Student: The target is the bacterial large ribosomal subunit protein uL22.

Target sequence: MVSKALLKYTRTSPKKARVILDLIRGSGVEEAFATLASVKRRHAPIIAKLLKSAVANASEKGHTDTESLYIKEAYASQGPAIKRFRPRAMGRAYPRKRRTSHITLVLEERGL

Starting binder sequence: SEEDKRLAEKLKEEIREAAEEIKEGRSPKTVKKLEEVADRVFYESPDMPSDLGLSLLAFLYDKVKELGMLNNFQANTEILMDQIKEDYQ

Modelled complex:
């Protein structure tokens, strides 16, 4: 494992996050950024920012050759549901509880 | 709400205390204390009124930046702030 980046409590369902993560799992970092930029999904920019953080973490450890980095693991874990409603204005019914996700990206170097 | 304001103030004080402990001696223990406070901030801030939640996240960001602990906390903080701004459009 070269680097890991974790995003906690993001306001997206694990299922929606996994749709995007499945597209980039196993991809090289450069290919993954291109895929994320081309995908018409609301949360793709969030995952791209997390990938940028994972690459920055790798660079801090001395792994500056991003062409050798690939996404070994990409997964979403279920976080807690939003636990409180704090009504501020009356009117429409609030949406049902929203799920949160913890999203993890793990980068590895391809074999030497 | 007044409950949200009280909670935000409490969490800001906890951030400040954890940051000072790191300044006094960075160790796995003092870093873990800040991580636990940050976890609480990430959990609570999106459920607050937007100005209050954004203020709390900005406070955490500033302290993490002062400590040179940017990578994991920075990305998480920025993403949550963006989501809060989008939710209130």
């Amino acid at each position: 494992m070269v680097s890991k980046a974790l995003l906690k409590y993001t306001r997206t369902s694990p299922k929606k996050a996994r749709v995007i993560l499945d597209l980039i799992r196993g991809s090289g970092v450069e290919e993954a950024f291109a895929t994320l930029a081309s995908v018409k999904r609301r949360h793709a920019p969030i995952i791209a920012k997390l990938l940028k953080s994972a690459v920055a973490n790798a660079s801090e450890k001395g792994h500056t050759d991003t062409e050798s980095l690939y996404i070994k693991e990409a997964y979403a874990s279920q976080g807690p549901a939003i636990k409180r409603f704090r009504p501020r204005a009356m009117g429409r019914a609030y949406p049902r509880k929203r799920r949160t996700s913890h999203i993890t990206l793990v980068l590895e170097e391809r074999g030497l | 709400s007044e409950e949200d304001k009280r909670l935000a103030e409490k969490l800001k004080e906890e951030i400040r205390e954890a940051a000072e402990e790191i300044k006094e001696g960075r160790s796995p223990k003092t870093v873990k204390k800040l991580e636990e406070v940050a976890d609480r901030v990430f959990y609570e801030s999106p459920d607050m009124p937007s100005d209050l939640g954004l203020s709390l996240l900005a406070f955490l960001y500033d302290k993490v930046k002062e400590l040179g602990m940017l990578n994991n906390f920075q990305a998480n903080t920025e993403i949550l702030m963006d989501q809060i701004k989008e939710d209130y459009q």

Tutor: All structures and binding effects discussed here are predicted by computation, and none is measured in a laboratory.

Student: What happens with leucine in place of the binder's Asp47 and phenylalanine in place of its Ile79?

Tutor: Asp47 touches the target's Arg84 and Arg88, while Ile79 rests against its Leu7, Ile46 and Lys49. Predicted affinity falls, and no reliable binding position emerges. A ring may be too bulky for that largely hydrophobic patch, though either substitution could be responsible.

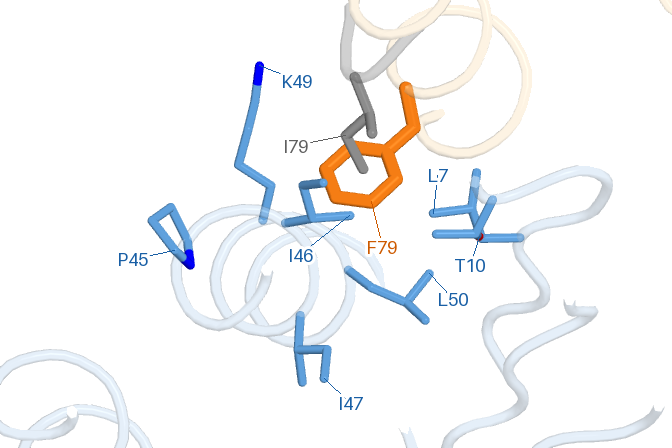
Phenylalanine in place of Ile79 near the target's Leu7, Ile46 and Lys49, with the old side chain gray, the new one orange and target residues blue. These views use one predicted model apiece and draw its polar contacts as dashes; the description keeps to bonds found in a majority of the models.

Student: What about glutamine in place of Glu44 and phenylalanine in place of Gln83?

Tutor: Glu44 has no lasting partner, but Gln83 hydrogen-bonds to the target's Thr10 and the backbone of Arg11. The pair is predicted to be harmful and leaves the binder's placement uncertain. A phenylalanine side chain cannot make those bonds, which may be why.

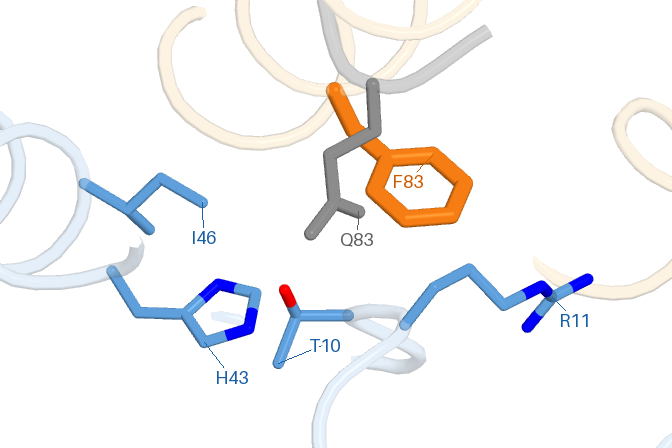
Phenylalanine in place of Gln83, overlaid on the earlier pose, near the target's Thr10 and Arg11.

Student: And tyrosine in place of Pro49, with aspartate in place of Glu78?

Tutor: Pro49, in a loop, grazes the target's Arg88, and Glu78, on helix 4, forms a salt bridge with its Lys49. Predicted affinity falls, with no dependable model of the complex. Aspartate might lack the reach, or the loop might need proline's stiffness.

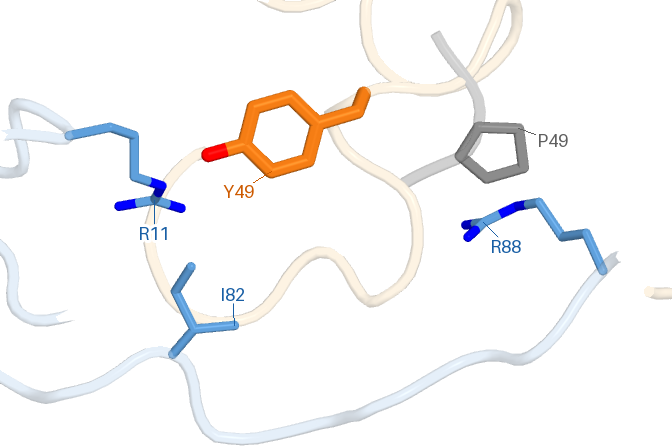
Tyrosine in place of Pro49, overlaid on the earlier pose, near the target's Arg11, Ile82 and Arg88.

Student: How does asparagine in place of Gln83 fare alone?

Tutor: It shortens the side chain that reaches the target's Thr10 and Arg11 by one carbon. This is predicted to be harmful. The new contacts are uncertain, but since the amide remains, length probably matters here.

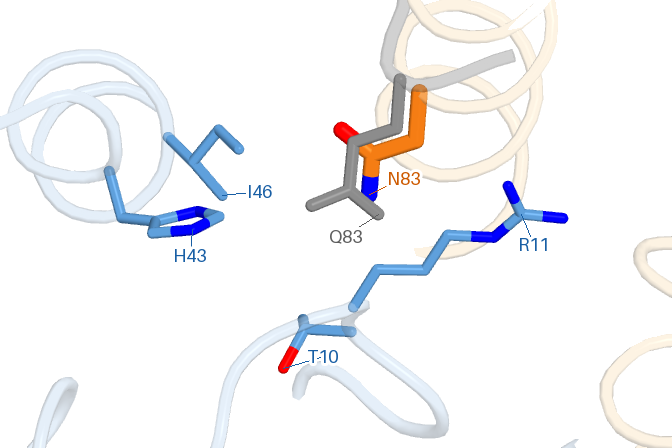
Asparagine in place of Gln83, near the target's Thr10 and Arg11.

Student: What does proline in place of Ser50 do?

Tutor: Ser50, at the start of helix 3, makes no consistent contact with the target. Predicted affinity rises, and this candidate becomes the best design so far. Proline finds no regular partner either, so contacts don't explain the gain; its rigid ring may steady the beginning of the helix.

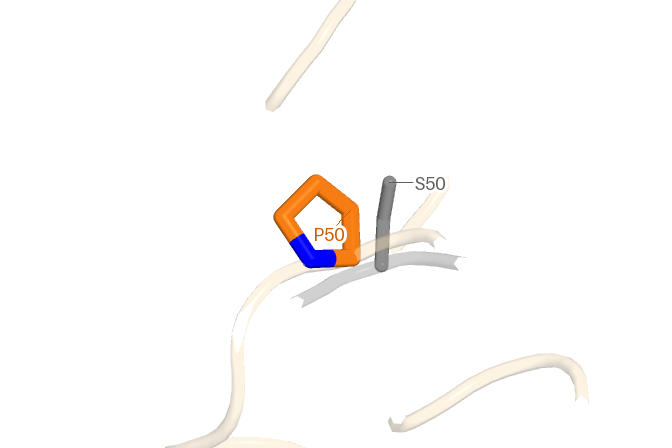
Proline in place of Ser50, with no target residue close enough to draw.

Student: Keeping Pro50, what about threonine in place of Tyr43 and glutamine in place of Glu78?

Tutor: Tyr43, on helix 2, lies against the target's Tyr9 and Pro80, and Glu78 pairs with its Lys49. Predicted affinity falls sharply, and the binder cannot be placed with confidence. Glutamine lacks the charge for a salt bridge and beta-branched threonine suits helices poorly, so both may contribute.

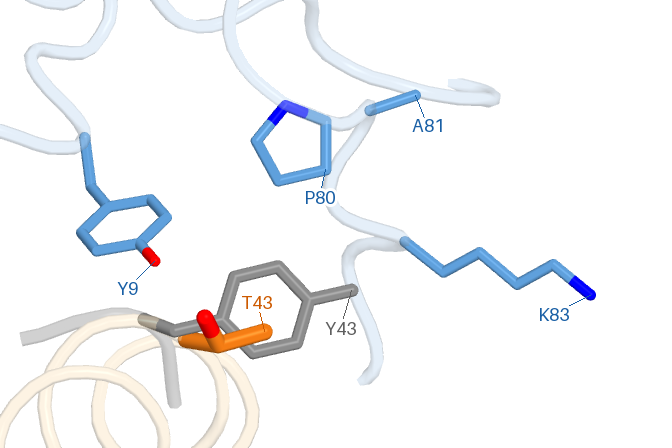
Threonine in place of Tyr43, near the target's Tyr9 and Pro80.

Student: And leucine in place of Tyr43, with histidine in place of Asn71?

Tutor: Tyr43 has those same partners, and Asn71, on helix 4, hydrogen-bonds to the target's Glu60. Together the substitutions are predicted to be harmful. Histidine keeps that bond and touches the target's Ser53, Ala56 and Asn57. Leucine reaches only the target's Tyr9, which loses its hydrogen bond to the binder's Asp39, so a looser hold there may outweigh the additions.

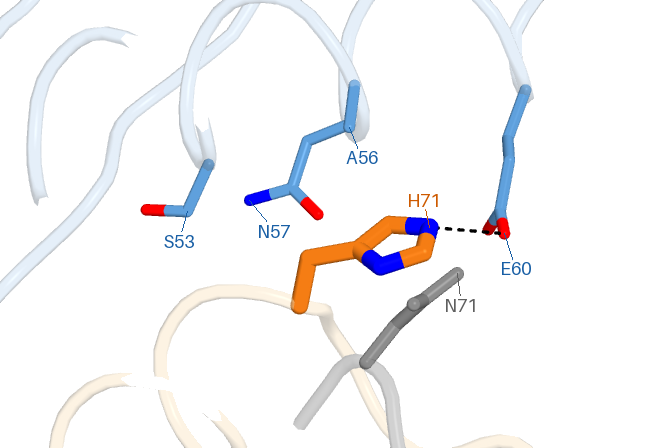
Histidine in place of Asn71, near the target's Ser53, Ala56, Asn57 and Glu60.

Student: What comes of isoleucine in place of Phe42 and glutamate in place of Asp47?

Tutor: Both sit on helix 2, where Phe42 leans on the target's Tyr9 and Asp47 only brushes residues such as its Arg11 and Ile82. Predicted affinity falls steeply. Isoleucine still meets Tyr9 and glutamate forms a salt bridge with Arg11, but the binder shifts. Its Gln83 loses both hydrogen bonds and its Ile79 leaves the target's Ile46, plausibly costing more than the bridge provides.

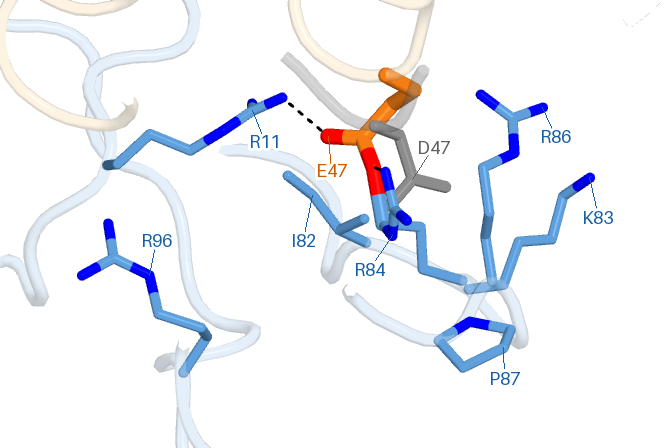
Glutamate in place of Asp47, near the target's Arg11, Ile82 and Arg84.

Student: How about glycine in place of Ser1 and glutamate in place of Tyr43?

Tutor: Ser1 has no regular partner, while Tyr43 spans the target's Tyr9 and Pro80. This pair is predicted to be harmless, but offers no gain and is not kept. Glutamate touches only Tyr9, suggesting that the binder can do without the ring and the Pro80 contact.

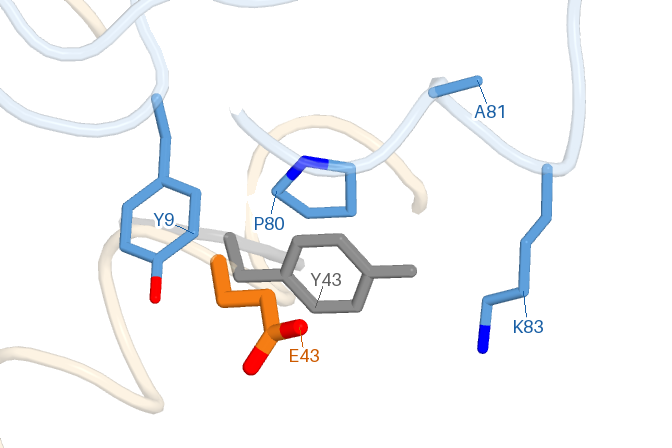
Glutamate in place of Tyr43, near the target's Tyr9, Pro80 and Lys83.

Student: What about glutamine in place of Pro46 and valine in place of Ile79?

Tutor: Pro46's backbone hydrogen-bonds to the target's Arg11, and Ile79 sits against its Leu7, Ile46 and Lys49. Predicted affinity rises greatly, making this the best design so far. Gln46 bonds to Arg11 and touches the target's Ile82, while valine keeps all three neighbours. The binder shifts, bringing its Tyr43 to Ile82 and its Leu80 to the target's Tyr9, while Gln83 trades the target's Thr10 for the Tyr9 backbone. Removing proline may free the end of helix 2, and valine may let helix 4 settle closer, but their effects cannot be separated.

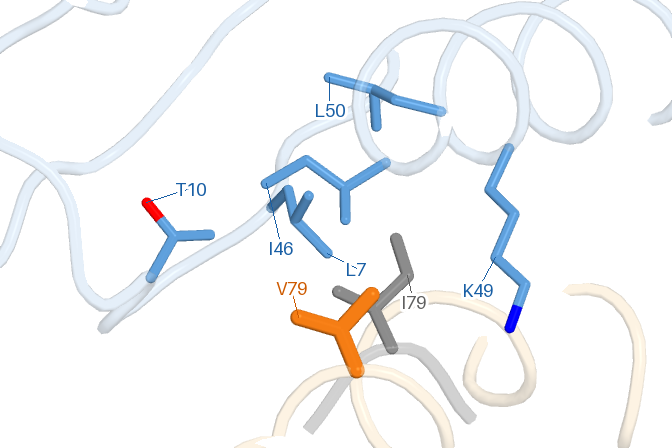
Valine in place of Ile79, near the target's Leu7, Ile46 and Lys49.

Student: With both carried forward, what about arginine in place of Leu80 and glycine in place of Asp82?

Tutor: Leu80 touches the target's Tyr9, and Asp82 now has no lasting contact. The combination is predicted to be very harmful, with no convincing bound arrangement. Arginine may be unwelcome on this positively charged surface, and flexible glycine could weaken helix 4.

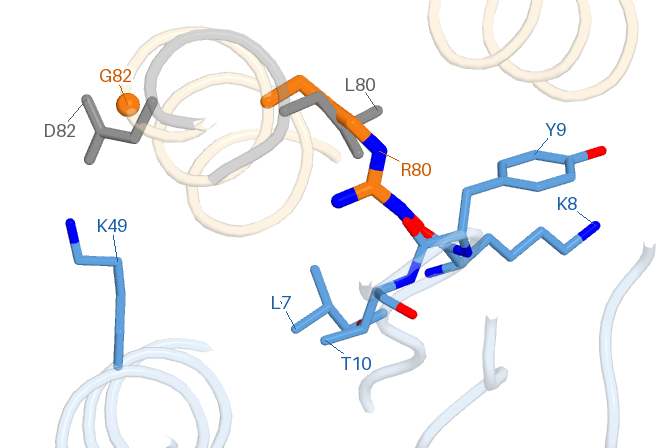
Arginine in place of Leu80 and glycine in place of Asp82, near the target's Lys8, Tyr9 and Lys49.

Student: And glutamine in place of Asp47, with valine in place of Asn76?

Tutor: Asp47 now rests on the target's Ile82. Asn76, on helix 4, touches the target's Leu7 and hydrogen-bonds to its Lys8 backbone. Predicted affinity falls a long way, and the new contacts are unresolved. Valine's side chain cannot make that hydrogen bond, a plausible cause.

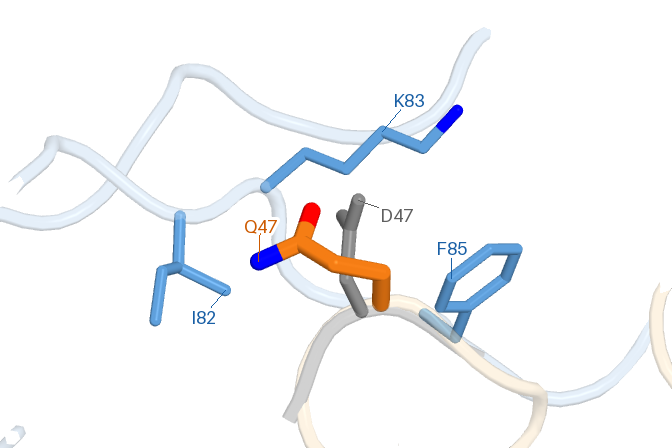
Glutamine in place of Asp47, overlaid on the earlier pose, near the target's Ile82, Lys83 and Phe85.

Student: What happens with isoleucine in place of Tyr43 and histidine in place of Asn76?

Tutor: Tyr43 contacts the target's Tyr9, Pro80 and Ile82, and Asn76 its Leu7 and Lys8. These substitutions are predicted to be strongly harmful. Histidine preserves the backbone bond, but isoleucine misses Ile82, and the binder's Leu80 leaves Tyr9. Beta branching at 43 or extra bulk at 76 may spoil the fit.

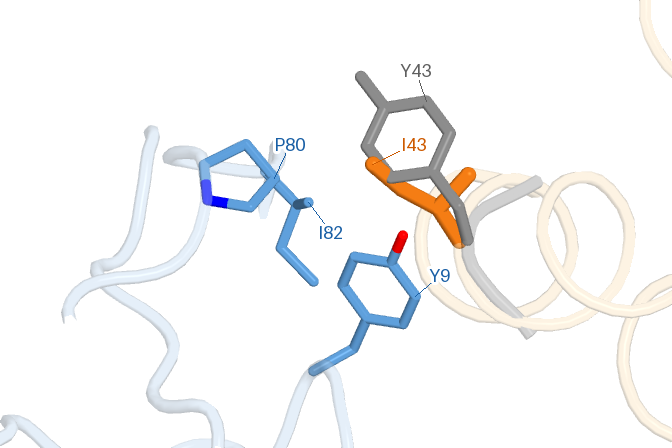
Isoleucine in place of Tyr43, near the target's Tyr9, Pro80 and Ile82.

Student: How does phenylalanine in place of Pro50 fare?

Tutor: Pro50 just skims the target's Phe85. Predicted affinity holds about level, and proline stays. The new ring finds no steady partner, and the binder's Tyr88 loses touch with Phe85, so neither that contact nor proline's rigidity seems essential in this design.

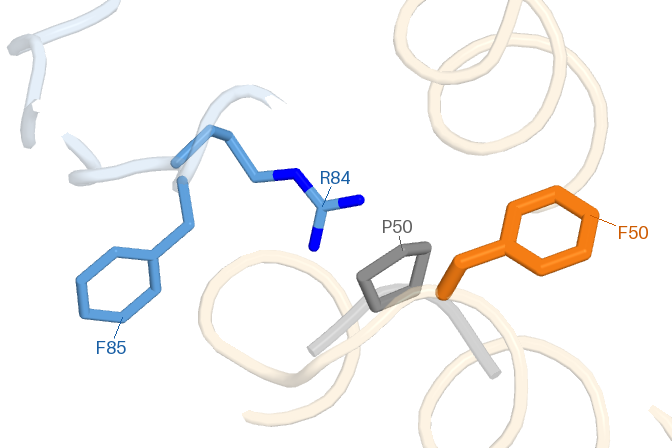
Phenylalanine in place of Pro50, near the target's Arg84 and Phe85.

Student: What about asparagine in place of Asp39 and glutamine in place of Asn76?

Tutor: Asp39, on helix 2, forms a salt bridge with the target's Lys8 and a hydrogen bond with its Tyr9, while Asn76 holds the Lys8 backbone. Predicted affinity falls. Glutamine retains the backbone bond, but Asn39 hardly reaches either partner. The missing charge is a likely reason, though extra length at 76 may also count.

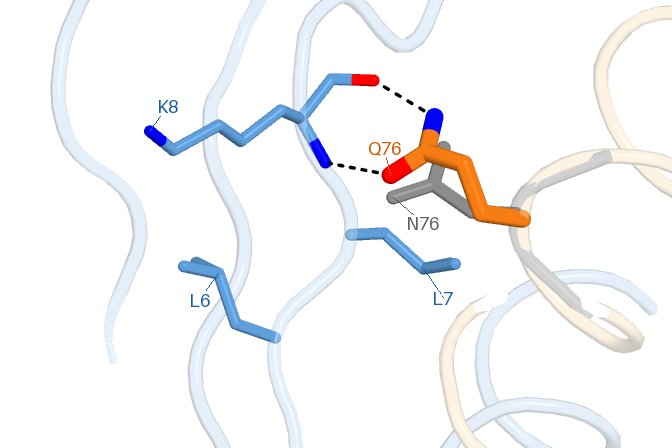
Glutamine in place of Asn76, near the target's Leu6, Leu7 and Lys8.

Student: And lysine in place of Glu36?

Tutor: Glu36, on helix 2, has no persistent target contact. Reversing its charge is predicted to be harmless, though the candidate is not adopted. Lysine doesn't engage the target either, which is probably why it matters little.

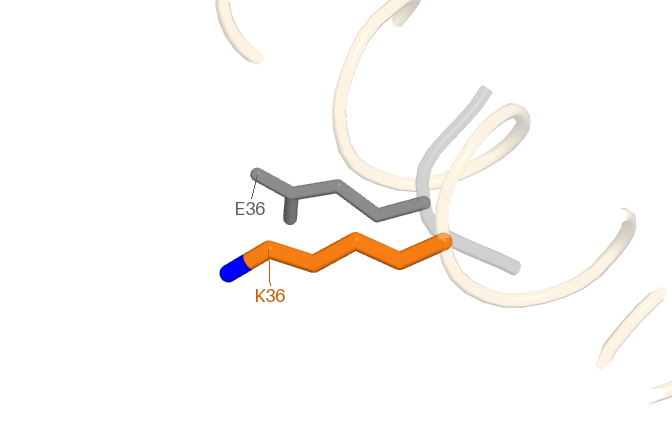
Lysine in place of Glu36, with no target residue close enough to draw.

Student: What comes of phenylalanine in place of Gln83 and lysine in place of Glu86?

Tutor: Gln83 bonds to the target's backbone at Tyr9 and Arg11, and Glu86 forms a salt bridge with its Arg42. For this candidate, predicted affinity falls. Phenylalanine lies against the target's Thr10, Arg11 and Ile46 without those bonds, and lysine has no stable partner. Added packing apparently fails to repay the lost polar contacts.

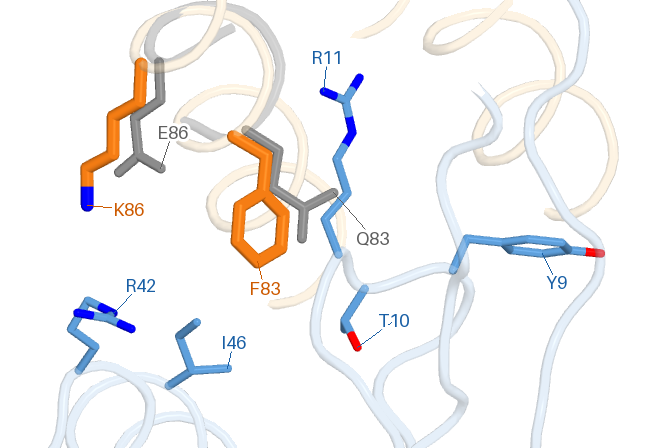
Phenylalanine in place of Gln83 and lysine in place of Glu86, near the target's Thr10, Arg11 and Arg42.

Student: How about glutamine in place of Asp47 and tyrosine in place of Phe73?

Tutor: Asp47 touches the target's Ile82, while Phe73, on helix 4, makes no sustained contact. The pair is predicted to be helpful and gives the best design so far. Gln47 keeps Ile82 and adds a hydrogen bond to the target's Lys83 backbone. Gln46 switches from the target's Arg11 to the backbone of its Tyr9, where the binder's Leu80 and Gln83 lose their hold. The new bonds may explain the gain, though Tyr73, still without a partner, could act indirectly. This also points to Val76 as the likelier problem in the earlier candidate with Gln47.

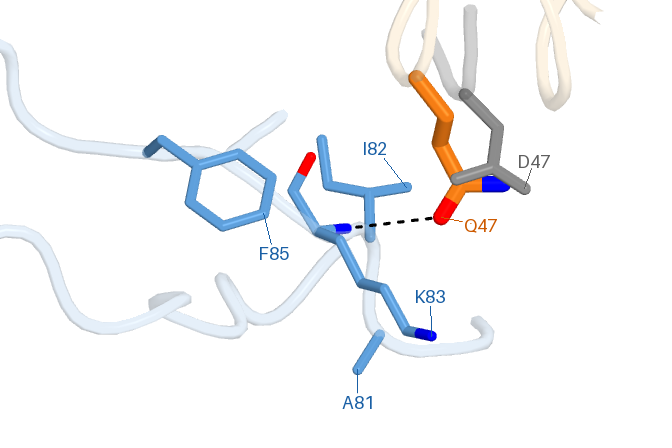
Glutamine in place of Asp47, near the target's Ile82 and Lys83.

Student: Building on that, what about isoleucine in place of Val79 and asparagine in place of Leu80?

Tutor: Val79 nestles against the target's Leu7 and Ile46, and Leu80 lightly brushes its Lys8, Tyr9 and Thr10. Predicted affinity falls heavily, leaving no trustworthy pose. Isoleucine may crowd the patch, or asparagine, which is polar and less suited to helices, may unsettle helix 4.

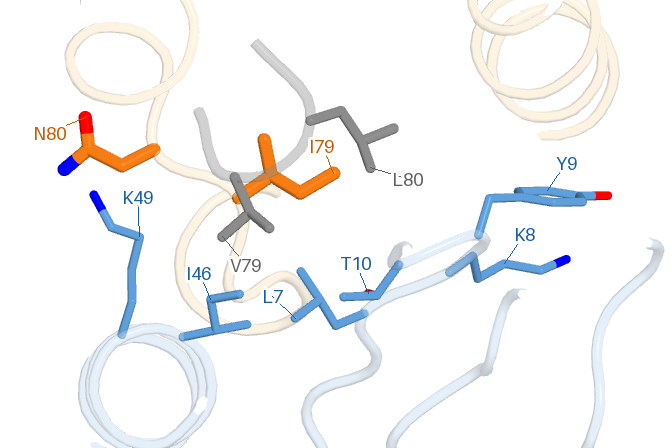
Isoleucine in place of Val79 and asparagine in place of Leu80, overlaid on the earlier pose, near the target's Leu7, Tyr9 and Ile46.

Student: Which design is best overall?

Tutor: The one carrying Gln46, Gln47, Pro50, Tyr73 and Val79. Its predicted affinity is far above the start's, and its interface is modelled with confidence.

Final binder sequence: SEEDKRLAEKLKEEIREAAEEIKEGRSPKTVKKLEEVADRVFYESQQMPPDLGLSLLAFLYDKVKELGMLNNYQANTEVLMDQIKEDYQ

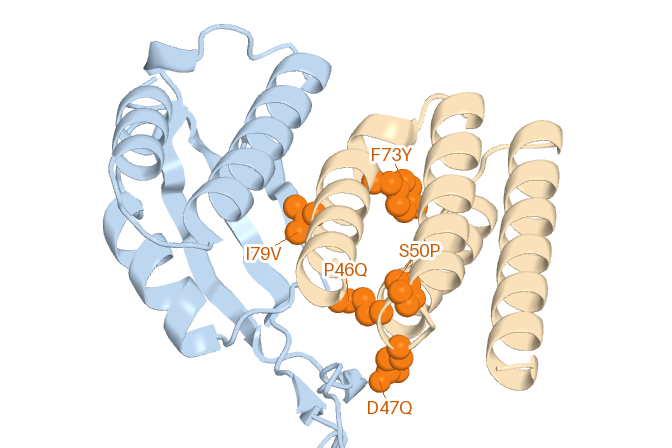
The whole final complex, with the target pale blue, the binder pale orange and side chains that differ from the start as orange spheres.

Student: So what does this target want from a binder?

Tutor: The predictions favor two helices that combine compact hydrophobic packing with hydrogen bonds to the target's backbone. On helix 4, that means a small valine at 79 against the target's Leu7 and Ile46, asparagine at 76 for its Lys8 backbone and glutamine at 83 for its Arg11 backbone. On helix 2, glutamines at 46 and 47 reach the target's backbone at Tyr9 and Lys83, while the binder's Phe42 and Tyr43 lie against Tyr9, although glutamate is tolerated at 43. Around these, the binder's acidic Asp39, Glu78, Glu86 and Asp87 meet the target's lysines and arginines.

Most substitutions come in pairs, so individual blame is tentative. Still, the predictions favor avoiding larger side chains at 76 and 79, a shorter or aromatic one at 83, beta-branched ones at 42, 43 and 76, polar ones at 80, and the loss of negative charge facing the target's Lys8, Arg42 and Lys49.